User: The target is a Bacteroidales lipoprotein.

Target sequence: MKQILYTLLCSIMIVGTISCGNSNKKKPASGDLSSKQKKELRQLAKKIKVKLEEKKNRIIKTINTPYGDNSTVYTFDGDKCIGYKETIAFTDAETAKKTHDGLKEVNDLSHTMKNLSVNGKILSYEYSQETIDGMYEGMTRAQVLEQIKKEIKQSEEFFK

Starting binder: QSYLRLFKNKNPKEILKAASKLAKTMDPKHAVILQKFLVALIIFLEDDDDDDDLKFLVQILEQFAKESNNEELQEFVNEFKEYIQ

Reply: All structures and binding outcomes here are model predictions, not measurements.

User: What do p.Gln35Glu and p.Glu67Phe do to the binder?

Reply: Together they are expected to enhance affinity, making this mutant the incumbent, the best design so far. In binder helix 3, Glu35 keeps glutamine's contact with target Val106 and hydrogen bond to Thr112, and nestles against that threonine. In helix 4, position 67 trades target Ser19 for Ile18, Lys27 and Pro28, whose nonpolar parts may suit a ring. Neither replacement can be credited alone.

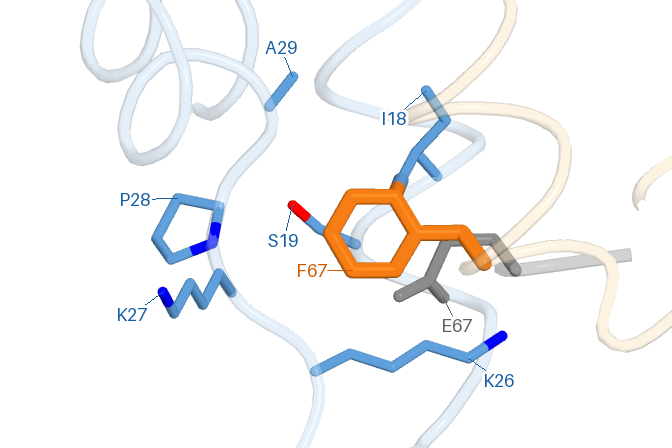
Binder p.Glu67Phe near target Ile18, Lys27 and Pro28, with the old side chain gray, the new one orange and target residues blue. In every panel, a dashed line is a polar contact in that particular model; some don't hold up in repeat predictions, and the text doesn't count them.

User: What about adding p.Pro28Met and p.Phe56Ile?

Reply: Predicted affinity is essentially unchanged, so the incumbent stays. In helix 3, Met28 extends proline's contact with target Gly134 to Thr131 and Met135. In helix 4, the smaller Ile56 retains target Leu5, Tyr6 and Gln37 but loses Leu33 and Leu41. A gain and a loss may cancel.

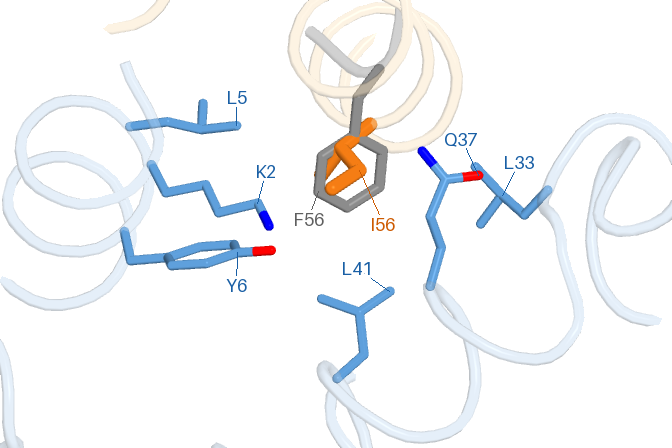
Binder p.Phe56Ile with target Leu5, Tyr6, Leu33, Gln37 and Leu41.

User: And p.Leu16Tyr with p.Phe56Tyr?

Reply: The predicted effect is strongly negative, and both are dropped. In helix 2, Tyr16 keeps target Val106 and Leu109 and hydrogen-bonds to the Val106 backbone, but loses Glu105. Tyr56 keeps phenylalanine's neighbors, while binder Lys36 loses nonpolar contact with target Leu103 and Tyr125. Added bulk or hydroxyls may fit these largely greasy surfaces poorly.

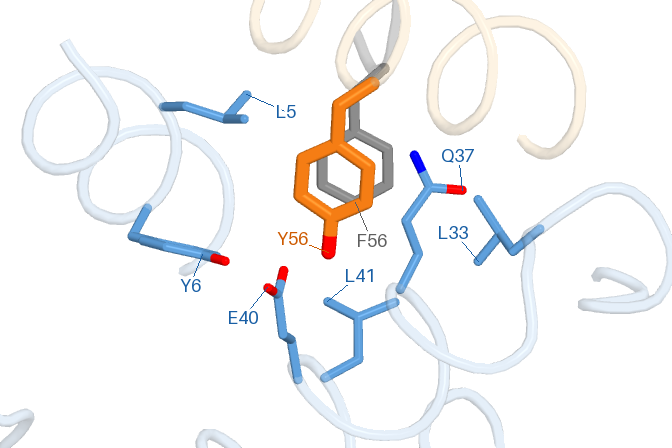
Binder p.Phe56Tyr with target Leu5, Tyr6, Leu33 and Leu41.

User: How do p.Lys36Met and p.Phe67Tyr fare?

Reply: They are expected to reduce affinity sharply and are discarded. Lys36, in helix 3, hydrogen-bonds to target Tyr125 and Tyr127. Methionine lies against target Leu8, Ile88, Leu103 and Tyr125 but cannot replace those bonds. Tyr67 keeps target Lys27 and exchanges Ile18 and Pro28 for Thr17, and the binder shifts. Losing the lysine's polar anchor is a plausible cause, though not an isolated one.

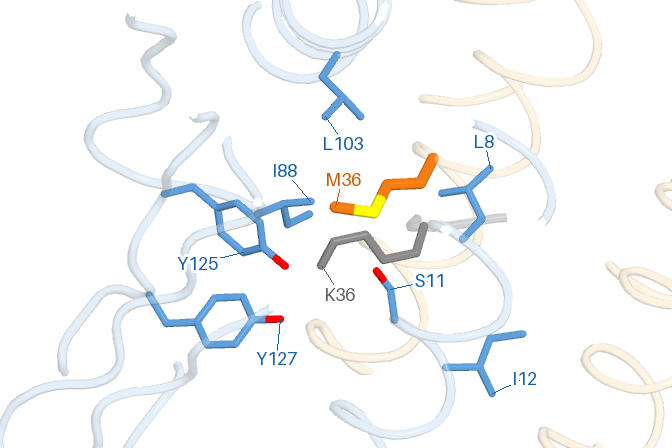
Binder p.Lys36Met with target Leu8, Ile88, Leu103, Tyr125 and Tyr127.

User: What happens with p.Phe44Pro and p.Phe64Met?

Reply: Predicted affinity falls steeply, so the incumbent stands. In helix 4, Phe64 only grazes target Ile14 and Ile18, whereas methionine settles against Ile12, Met13 and Ile18. Pro44 still touches target Met1, as phenylalanine does. Proline lacks a backbone amide hydrogen, however, and may distort helix 3, which would fit the contacts lost at binder Val32 and Lys36.

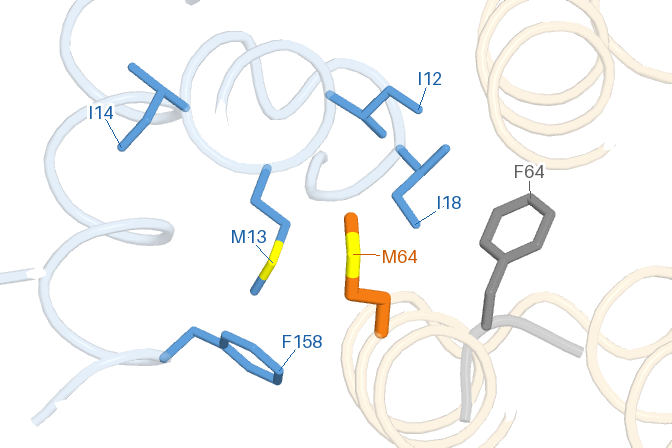
Binder p.Phe64Met with target Ile12, Met13, Ile14 and Ile18.

User: What does p.Val39Ala do alone?

Reply: Its predicted effect is positive, and it joins the incumbent. Valine, in helix 3, touches target Leu8, Gly102, Leu103 and Val106. Alanine keeps only Leu103, while binder Ile42 now reaches Gly102. The spot is probably tight, so a smaller side chain may let the helix sit closer.

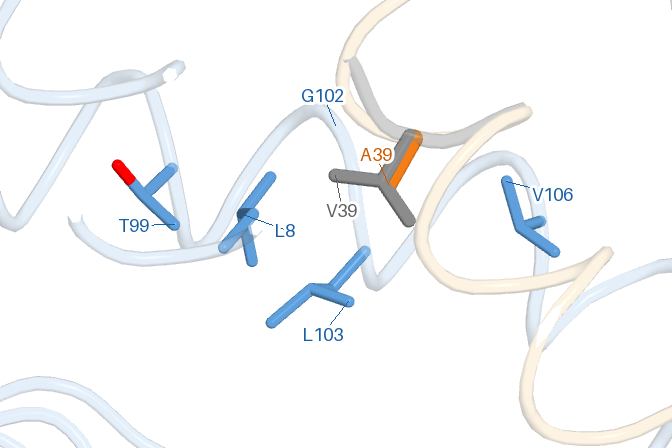
Binder p.Val39Ala with target Leu8, Gly102, Leu103 and Val106.

User: How about p.Lys29Glu with p.Glu35Tyr?

Reply: No real change in affinity is expected, and neither is kept. In helix 3, position 29 switches from target Met135 to Thr17. Tyr35 covers target Val106, Ser110 and Thr112 as glutamate does, but without the hydrogen bond to Thr112, suggesting that this bond is dispensable.

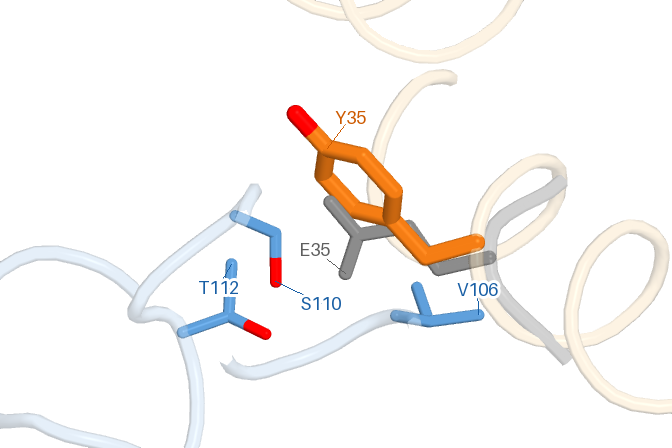
Binder p.Glu35Tyr with target Val106, Ser110 and Thr112.

User: And p.Ala39Leu?

Reply: This mutant is expected to reduce affinity greatly, so Ala39 stays. Leucine adds target Leu8 and Gly102 to alanine's Leu103. But binder Lys24 loses its hydrogen bond to the target Leu109 backbone, and binder Val32 and Glu35 lose contact with target Met135 and Thr112, respectively. With alanine ahead of both valine and leucine, bulk here seems to wedge the partners apart.

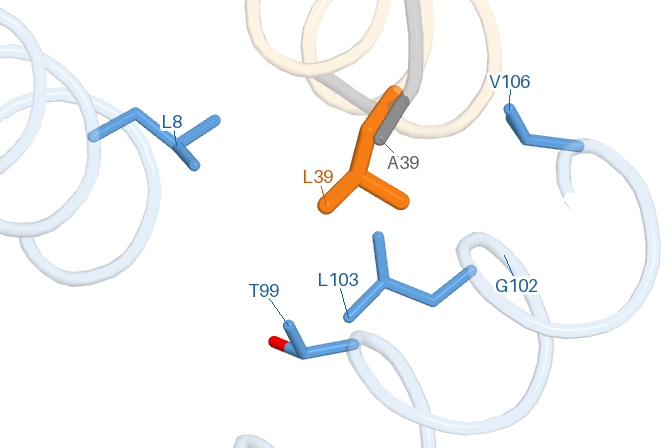
Binder p.Ala39Leu with target Leu8, Gly102, Leu103 and Val106.

User: What if p.Pro28Met is paired with p.Phe37Leu?

Reply: The predicted effect is positive, and both enter the incumbent. Met28 again spans target Thr131, Gly134 and Met135, where proline reaches only Gly134. In helix 3, Leu37 preserves phenylalanine's contact with target Ile12, and binder Lys29 gains a hydrogen bond to target Gln147. Methionine's reach may help, but its earlier pairing was neutral and neither replacement is tested alone.

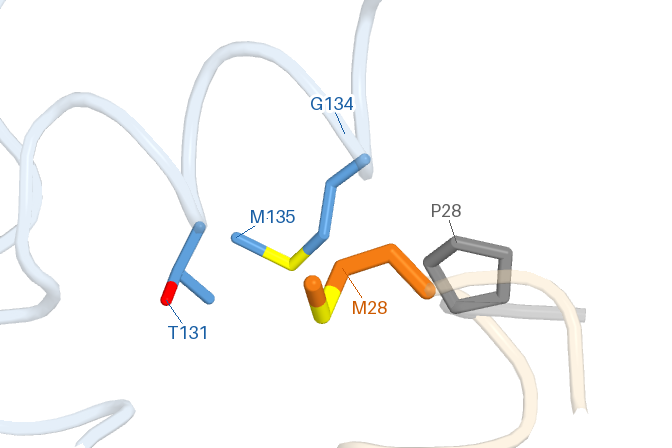
Binder p.Pro28Met with target Thr131, Gly134 and Met135.

User: Does p.Asp49Ala matter?

Reply: Its predicted effect is neutral, so Asp49 remains. Either residue, in the loop between helices 3 and 4, touches target Met1, so the contact apparently needs no charge.

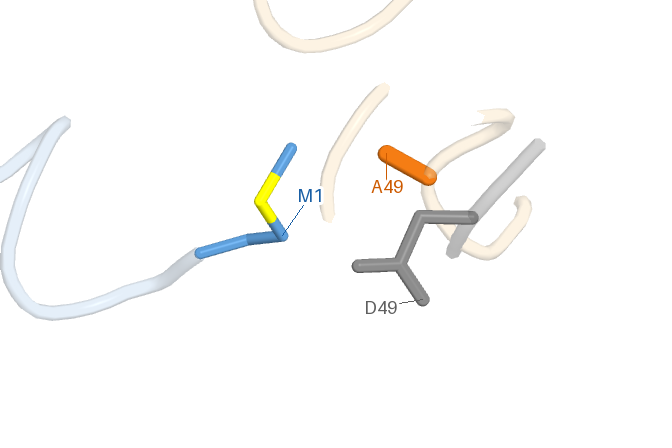
Binder p.Asp49Ala beside target Met1.

User: What about p.His30Tyr and p.Lys55Glu?

Reply: Expected affinity hardly moves, and the incumbent holds. Neither position 30 in helix 3 nor position 55 in helix 4 contacts the target consistently, before or after. Binder Lys29 loses target Met135 and Gln147 without evident cost.

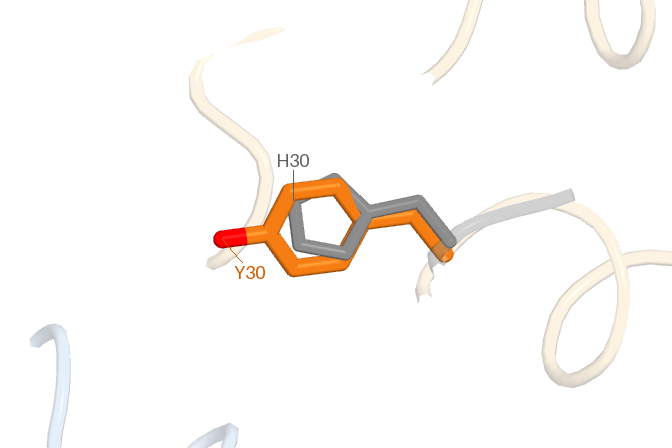
Binder p.His30Tyr, with no target residue close enough to draw.

User: And p.Glu46Lys?

Reply: The prediction is about level, so it is not adopted. In helix 3, Glu46 sits near the like-charged target Glu105, and lysine turns that into a salt bridge. Water may screen this pair, or the loss of binder Lys24's hydrogen bond to target Leu109 may offset it.

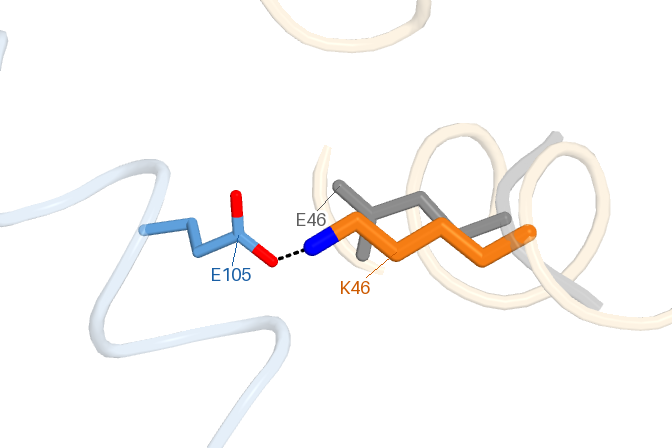
Binder p.Glu46Lys beside target Glu105.

User: What comes of p.Phe44Met with p.Asp49Val?

Reply: A large drop in affinity is predicted, and both are set aside. Phe44 rests against target Met1 and Leu5, whereas methionine meets Leu5 and Cys20. Val49 loses aspartate's contact with target Met1, and the binder docks differently. Both mutants lacking Phe44 fare badly, hinting that its ring steadies the interface, but each carries another replacement.

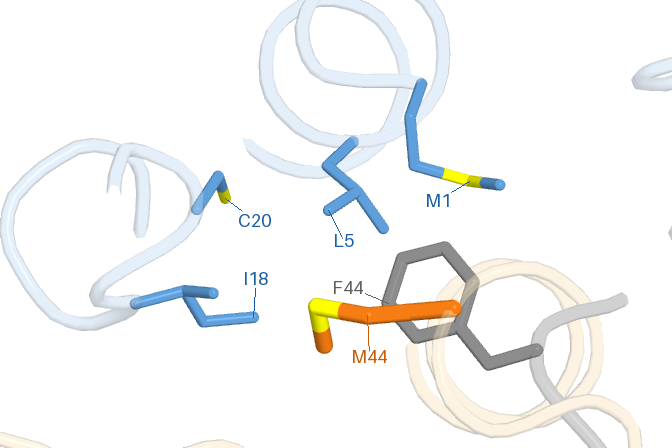
Binder p.Phe44Met with target Met1, Leu5 and Cys20.

User: How does p.Asp47Gln compare?

Reply: Affinity is expected to stay much the same, leaving the incumbent in place. In the loop after helix 3, glutamine keeps aspartate's contact with target Met1 but gives up the salt bridge to Lys98, which therefore seems to contribute little.

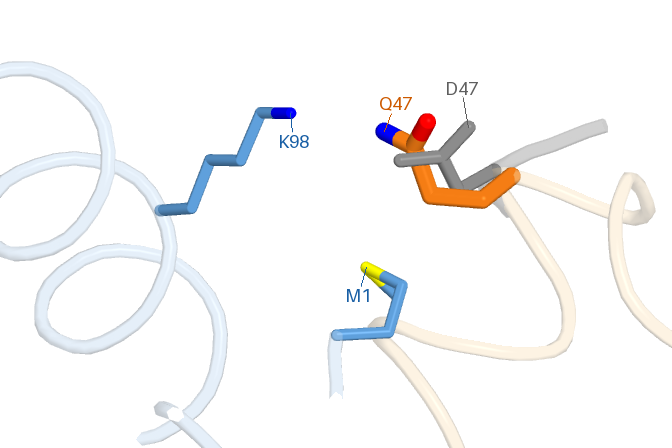
Binder p.Asp47Gln with target Met1 and Lys98.

User: And p.Ile43Tyr with p.Gln63Val?

Reply: The predicted effect is negative, so neither is retained. In helix 3, Tyr43 keeps isoleucine's contact with target Ile4 but exchanges Gly102 for Met1 and Lys98, while binder Asp47 and Asp49 lose their links to those same residues. Position 63, in helix 4, only brushes the target either way, near Ala29. The ring may crowd the neighboring loop, though valine could also contribute.

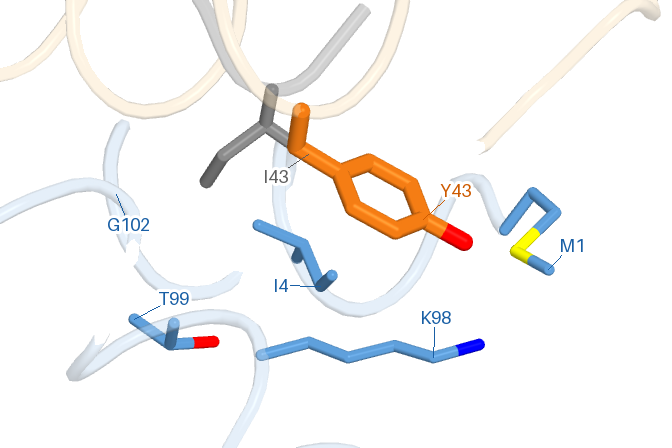
Binder p.Ile43Tyr with target Met1, Ile4, Lys98 and Gly102.

User: Which design is best overall?

Reply: The incumbent carrying p.Pro28Met, p.Gln35Glu, p.Phe37Leu, p.Val39Ala and p.Glu67Phe. It is expected to enhance affinity greatly over the start, and its interface is modelled with confidence.

Final binder: QSYLRLFKNKNPKEILKAASKLAKTMDMKHAVILEKLLAALIIFLEDDDDDDDLKFLVQILEQFAKFSNNEELQEFVNEFKEYIQ

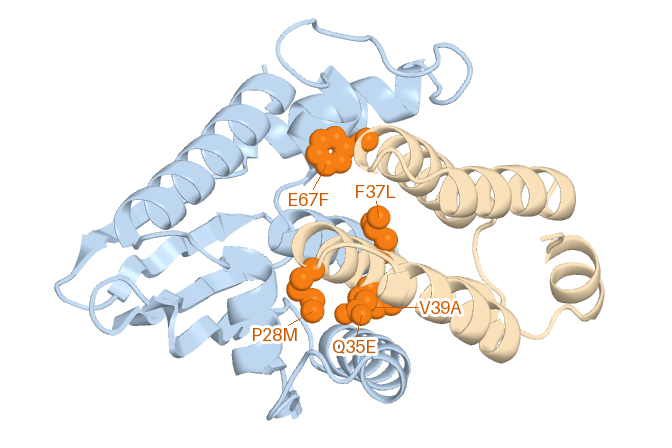
The final complex, with the target pale blue, the binder pale orange and side chains that differ from the start as orange spheres.

User: What does this target want from a binder?

Reply: The predictions favor a closely seated helix 3, with small alanine at binder position 39 facing target Leu103, the clearest single lesson. They also appear to favor Lys36, which bonds to target Ser11, Glu86, Tyr125 and Tyr127. Around these, the preferred binder side chains are nonpolar: Leu16 by target Val106 and Leu109, Met28 by Met135, Leu37 by Ile12, Ile43 by Ile4, Phe44 and Phe56 by Leu5, and Phe67 by Thr17. Evidence for these preferences, and for Lys36, comes from paired replacements and is less certain.

Charge changes at binder positions 46, 47 and 49 make little predicted difference by themselves. The predictions argue against bulk at 39 and, more tentatively, against removing Lys36 or Phe44, putting proline at 44, or introducing tyrosine at 16, 43, 56 or 67.